Q: What chemical problem does this site pose?

A: The target, a tetratrico peptide repeat group 5 domain-containing protein from Tsukamurella, presents a long, mostly helical surface where greasy patches lie among charged and polar groups. A binder has to reckon with both. All structures and outcomes here are computed, with no experimental check.

Q: The target sequence is: MTWEDDLEAAWAADLGDAELRARIDRIVSDPSVPAGVAAFERAGVEDSTGHPDRAVPGYRRALDAGLDDSRARQATIQLASSLRNLGEAADGLALLNGLATDRGDGLDGAIAVFRALCLADLQRPNEAIAMLIDSVAEGMTRYRRSAQAYADELRTR

The starting minibinder is: MSRFEKIKEEVAELLKNLKKKGIFSDEEFKEIVEEMAKLLERLFKFFRRRNRERFDKELFEEKILS

Predicted complex (target, then binder):
């Protein structure tokens, strides 16, 4: 509870990169913080400060050490994004394809967007566009079925 | 450019390419863009702890629909 509140406060604060790193490191150095969470938060600092090369092994360590379901799903999405930034979109796409959807946790949109970006990097832009259309179709009121039909057609091209 | 600004621009480019295909009416395309902007706004709010930027939904829509 206390370290979770401290983490939320640290990320909400308008800190420079060095100060953010120091504060997150201090919080997760407390032995009451699970090892997976500590690795996840440290990887998040590398990710948010422009170091995807450091974030990738950090997220992998966090997942290997074990995370609660919510953090594990976030870590997987963020790992895929960092892999894509390093030119490894195929690996990123594979990770995203393994995530369950319709969990009611608000992550379906993020999963779809990052899958689309990976597909575009892999020279599969029609699949990327179809993914984006499908991701928004659930929120559409007037043109939902028309949009879904076109997404299906884009996939056959 | 920040990671999320790049994501925003890349999604916008995919949507502009969709518009060029001429598959959707102006009204259909407008609804797709508006829903994508809502999705991106939700995505940026969810991950904003890791990306300390704000998403301007109206600016995103304007750049694509104009």
């Amino acid at each position: 509870m206390t370290w979770e509140d401290d983490l939320e406060a640290a990320w909400a604060a308008d800190l420079g990169d060095a100060e953010l790193r120091a504060r997150i490191d201090r919080i997760v150095s407390d032995p009451s913080v699970p090892a997976g969470v500590a690795a996840f938060e440290r990887a998040g600092v590398e990710d948010s400060t422009g170091h995807p090369d450091r974030a990738v092994p950090g997220y992998r360590r966090a997942l290997d050490a074990g995370l609660d379901d919510s953090r594990a799903r976030q870590a997987t999405i963020q790992l895929a994004s960092s892999l894509r930034n390093l030119g490894e979109a195929a690996d990123g796409l594979a990770l995203l394809n393994g995530l369950a959807t319709d969990r009611g946790d608000g992550l379906d949109g993020a999963i779809a967007v990052f899958r689309a970006l990976c597909l575009a990097d892999l020279q599969r832009p029609n699949e990327a566009i179809a993914m984006l259309i499908d991701s928004v179709a659930e929120g559409m009121t007037r043109y939902r079925r028309s949009a879904q039909a076109y997404a299906d057609e884009l996939r056959t091209r | 450019m920040s990671r999320f600004e790049k994501i925003k621009e890349e999604v916008a480019e995919l949507l502009k390419n969709l518009k060029k295909k001429g598959i959707f009416s102006d009204e259909e395309f407008k609804e797709i863009v508006e829903e994508m902007a809502k999705l991106l706004e939700r995505l940026f709010k969810f991950f904003r702890r890791r990306n300390r930027e704000r998403f301007d939904k109206e600016l995103f829509e304007e750049k694509i629909l104009s």

Each design is compared with the parent, the best so far, and every swap is in the binder. What comes of Leu39 to Tyr?

A: Leu39, in the second helix, lies against the target's Gly109, Ser135 and Val136. The swap is predicted to weaken binding greatly. Tyr keeps those neighbors and hydrogen-bonds to the Ser135 backbone, but binder Glu31 and Arg52 lose polar contacts. The ring may be too bulky here.

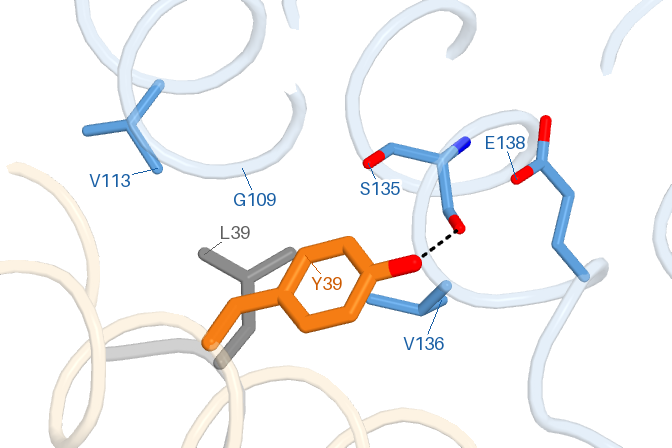
Leu39 to Tyr near target Gly109, Ser135 and Val136, with the old side chain gray, the new one orange and target residues blue. Only one of the repeated predictions is pictured each time, with dashes for its possible hydrogen bonds; the discussion ignores those that don't recur across predictions.

Q: And Arg50 to His?

A: This loop residue touches target Trp11 and Phe40 and forms a salt bridge with Glu41. Predicted binding hardly changes. His keeps those partners, adds Gly44, and hydrogen-bonds to Glu41 and Gln78, perhaps making up for the salt bridge.

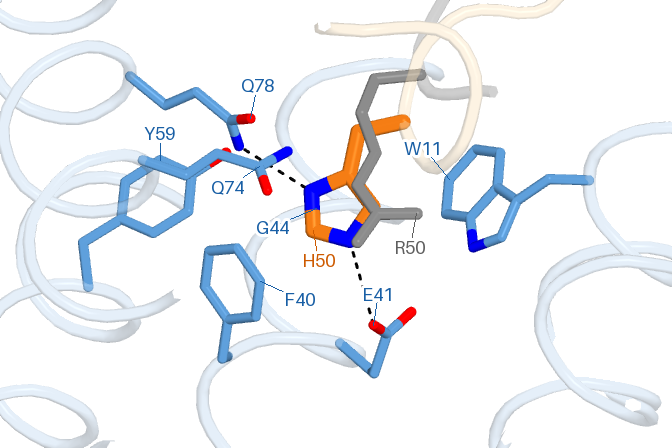
Arg50 to His among target Trp11, Phe40, Glu41 and Gln78.

Q: What about Arg50 to Phe?

A: Phe cannot pair with target Glu41 as Arg does, yet no real change is expected. The ring leaves Arg's partners for target Phe114, suggesting that the loop can settle in different ways.

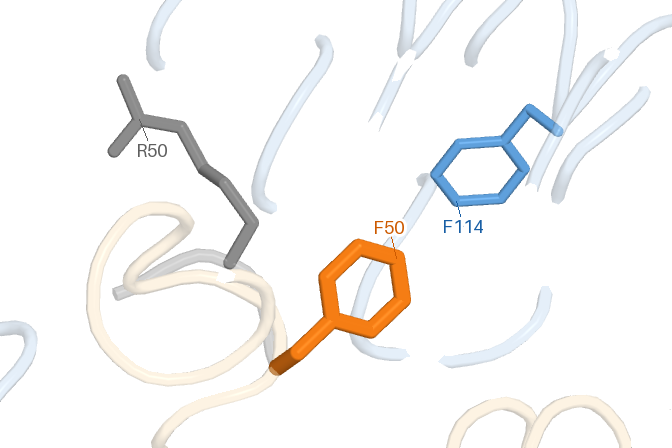
Arg50 to Phe beside target Phe114, with the old binder laid onto the new pose.

Q: How does Glu10 to Trp fare?

A: Glu10, in the first helix, forms a salt bridge with target Arg84, though it also sits near the like-charged Asp121. Trp is expected to hurt badly. The variant's placement is too uncertain to read contacts from, so lost charge pairing and added bulk are only possible causes.

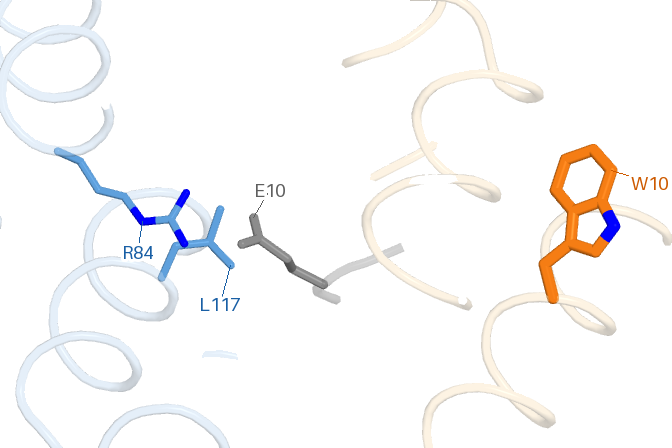
Glu10 to Trp near target Arg84 and Leu117, with the variant laid onto the parent's pose.

Q: What does Leu43 to Ile do?

A: Leu43 rests against target Ala110 and Val113. The swap leaves predicted binding about level. Ile reaches the same residues, so this greasy patch seems to accept either shape.

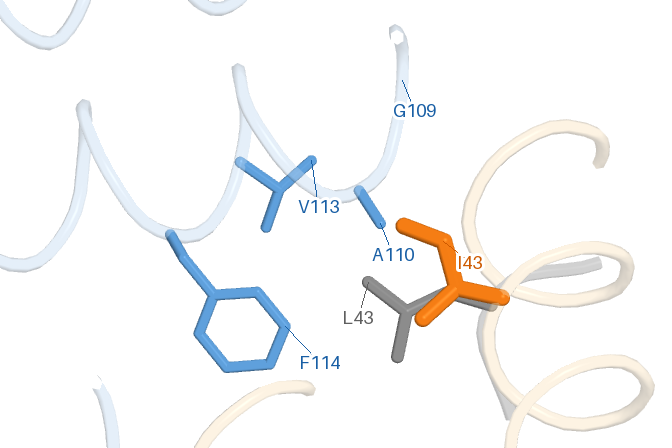
Leu43 to Ile beside target Ala110 and Val113.

Q: And Leu14 to Gln?

A: Leu14 nestles among target Ala120, Ala128, Ile129 and Leu132. Much weaker binding is predicted. Gln retains only Leu132, and its amide, which needs water or hydrogen-bond partners, is probably a poor match for this nonpolar hollow.

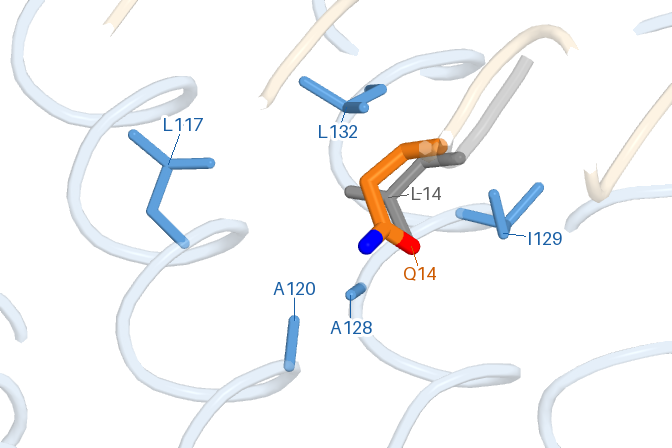
Leu14 to Gln among target Ala120, Ala128, Ile129 and Leu132.

Q: What happens with Arg3 to Gln?

A: Arg3, near the start of the first helix, forms a salt bridge with target Asp47. The swap is expected to make little difference. Gln hydrogen-bonds to target Asn85 instead, so one polar contact may stand in for another.

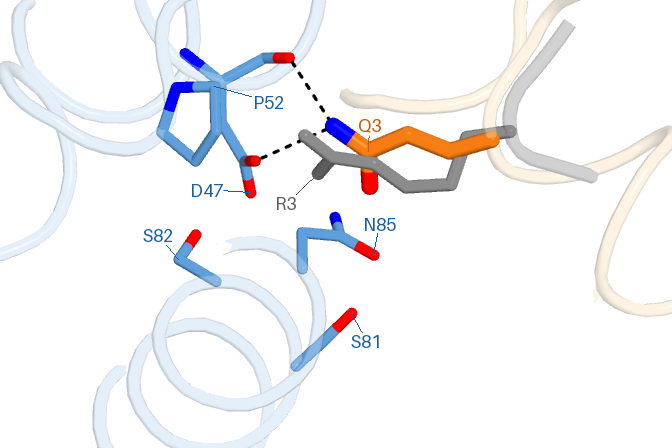
Arg3 to Gln near target Asp47 and Asn85.

Q: How about Glu31 to Leu?

A: Glu31 lies against target Met140 and Tyr143, hydrogen-bonding to Thr141 and to the loop backbone from Thr141 to Tyr143. Predicted binding holds steady, although Leu keeps only the Tyr143 contact. Those bonds may earn little more than it costs to strip water from the carboxylate.

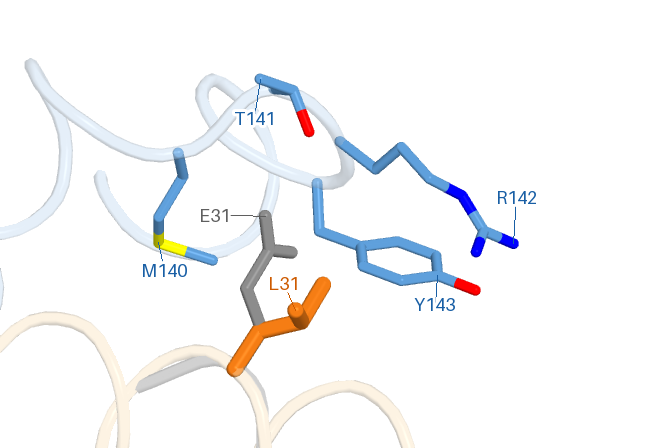
Glu31 to Leu beside the target loop from Met140 to Tyr143.

Q: And Glu31 to Lys?

A: This reverses the charge facing that same target loop, and again the prediction barely moves. Lys touches Met140 and Tyr143 without the hydrogen bonds, further suggesting that they are dispensable.

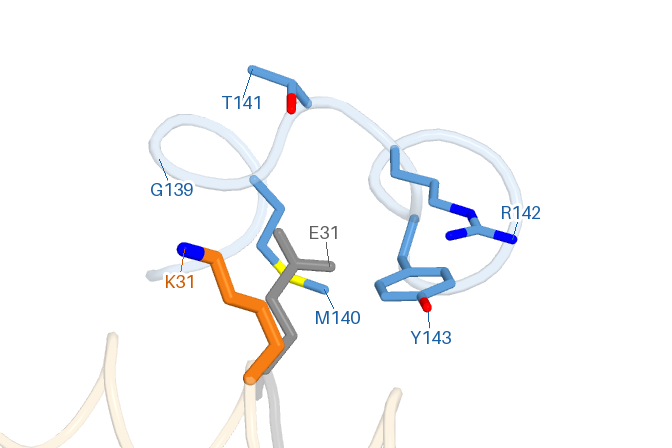
Glu31 to Lys near target Met140, Thr141 and Tyr143.

Q: What of Arg50 to Val?

A: A short, branched side chain replaces the one reaching target Trp11, Phe40 and Glu41. It is expected neither to help nor to hurt. Val meets target Gly44, Asp47 and Gln78 instead. With His and Phe also tolerated, the position appears undemanding.

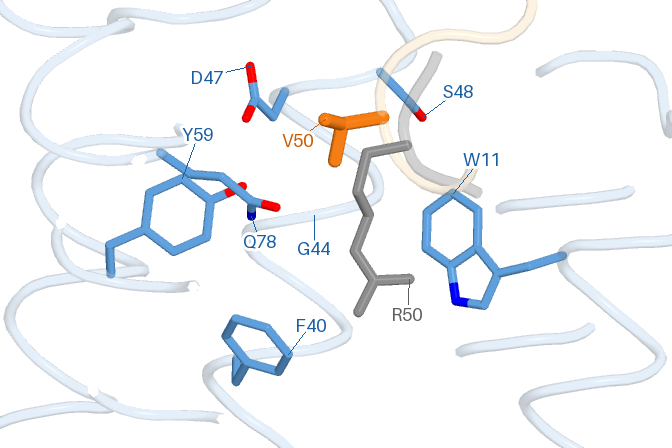
Arg50 to Val near target Trp11, Gly44, Asp47 and Gln78.

Q: What does Asn17 to Arg bring?

A: Asn17, in the first helix, has no consistent contact with the target. The swap is predicted to strengthen binding, and this design becomes the parent. Arg reaches target Pro125 and Ile129, probably using its long hydrocarbon stem to extend the greasy contact beside binder Leu14. The binder's distant loop also shifts, with Arg52 gaining a salt bridge to target Asp14 and Arg50 losing its own to Glu41, so the cause is not certain.

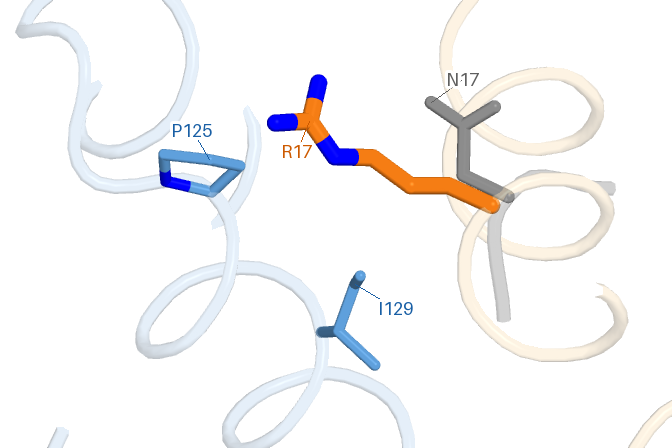
Asn17 to Arg beside target Pro125 and Ile129.

Q: With Arg17 in place, what about Leu39 to Phe?

A: Leu39 still sits against target Gly109, Ser135 and Val136. Phe is expected to hurt considerably. It trades Val136 for Val113, while binder Arg17 loses touch with target Ile129. Since Tyr fared similarly, the likely trouble is the rigid ring, which may lever the binder out of position.

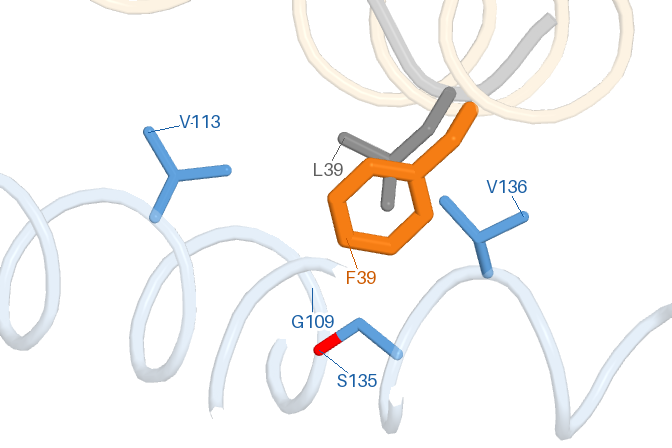
Leu39 to Phe among target Gly109, Val113, Ser135 and Val136.

Q: And Glu28 to His?

A: Glu28 leans on target Tyr143 and hydrogen-bonds to Ser146. His is predicted to weaken binding. It keeps Tyr143 but loses the Ser146 bond, and binder Glu31 loses its bond to the Tyr143 backbone. A flexible carboxylate probably meets the serine hydroxyl more easily than the ring does.

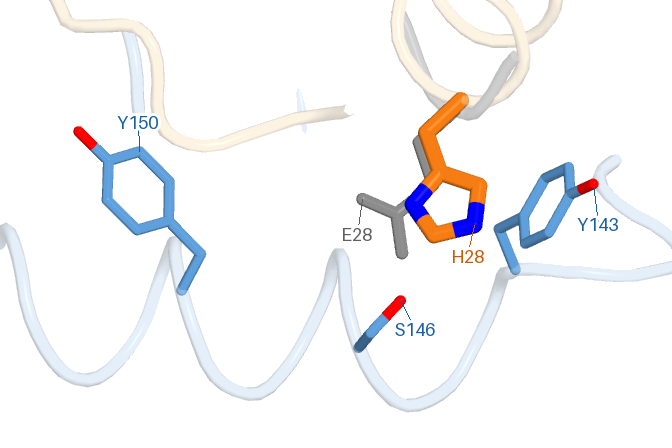
Glu28 to His near target Tyr143 and Ser146.

Q: How does Arg3 to Ile turn out?

A: Arg3 still pairs with target Asp47, and the prediction is that Ile weakens binding. It merely rests against target Asn85, and the salt bridges of binder Arg52 shift. Because Gln was tolerated in the earlier parent, what matters is probably a polar contact more than a positive charge.

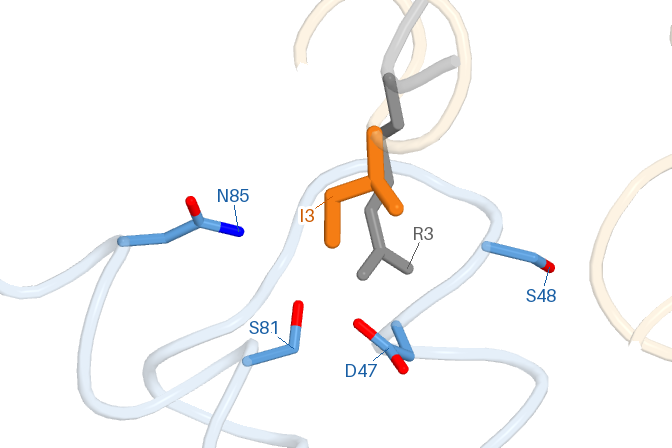
Arg3 to Ile near target Asp47 and Asn85.

Q: What about Leu39 to Glu?

A: This puts a charge where Leu meets target Gly109, Ser135 and Val136. It is expected to help, and the design becomes the parent, keeping Arg17. Glu only grazes those residues, while binder Arg3 gains contact with target Ser48. A flexible side chain may avoid the crowding suspected for the rings, but the contacts do not explain the gain over Leu.

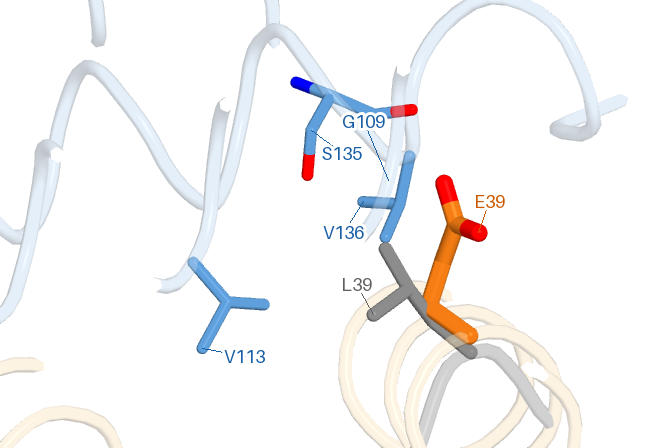
Leu39 to Glu near target Gly109, Ser135 and Val136.

Q: And Phe46 to Glu?

A: Phe46, at the end of the second helix, covers target Ile77, Gln78 and Leu107. The swap is predicted to weaken binding sharply. Glu leaves that patch and just brushes target Asp105 and Gly106. Losing the ring's nonpolar cover is the likely cost, perhaps worsened by repulsion from Asp105.

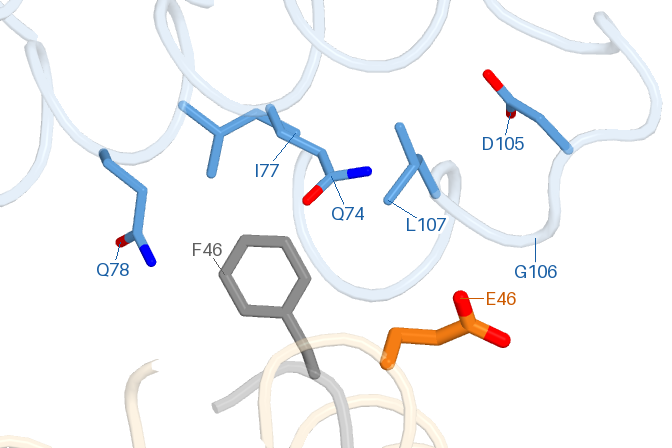
Phe46 to Glu near target Ile77, Gln78, Asp105 and Leu107.

Q: Which design is best overall?

A: The one combining Asn17 to Arg with Leu39 to Glu. It has a confidently modelled interface and is predicted to bind much more strongly than the start.

Its sequence is: MSRFEKIKEEVAELLKRLKKKGIFSDEEFKEIVEEMAKELERLFKFFRRRNRERFDKELFEEKILS

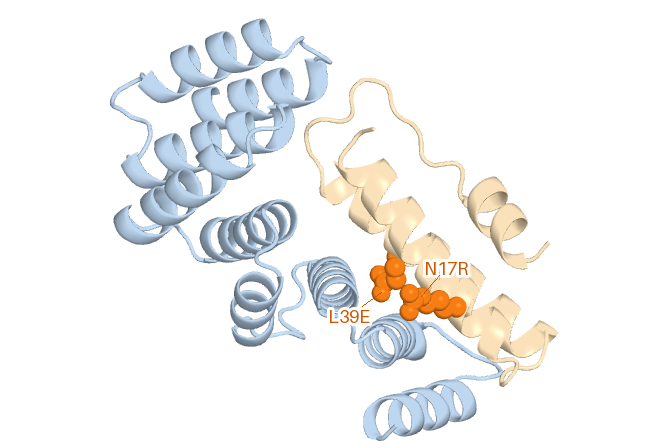
The final complex, with the target pale blue, the binder pale orange and the swapped side chains, Arg17 and Glu39, as orange spheres.

Q: So what does this target want from a binder?

A: The predictions favor nonpolar anchors: binder Leu14 against target Ala128, Ile129 and Leu132, and binder Phe46 over target Ile77 and Leu107. Binder Ile7, Leu18, Phe24, Ile32 and Met36 also make greasy contacts, though no swap tests them, and either Leu or Ile serves at position 43.

Around these, they favor a long side chain such as Arg at binder position 17, Glu10 facing target Arg84, Glu28 facing target Ser146, and a polar residue at binder position 3. At position 39, Glu is preferred despite making little contact. Positions 31 and 50 accept varied chemistry, however well connected they look.

The swaps to avoid, on these predictions, are polar replacements of the anchors at 14 and 46, aromatic rings at 39, Trp at 10, His at 28 and Ile at 3.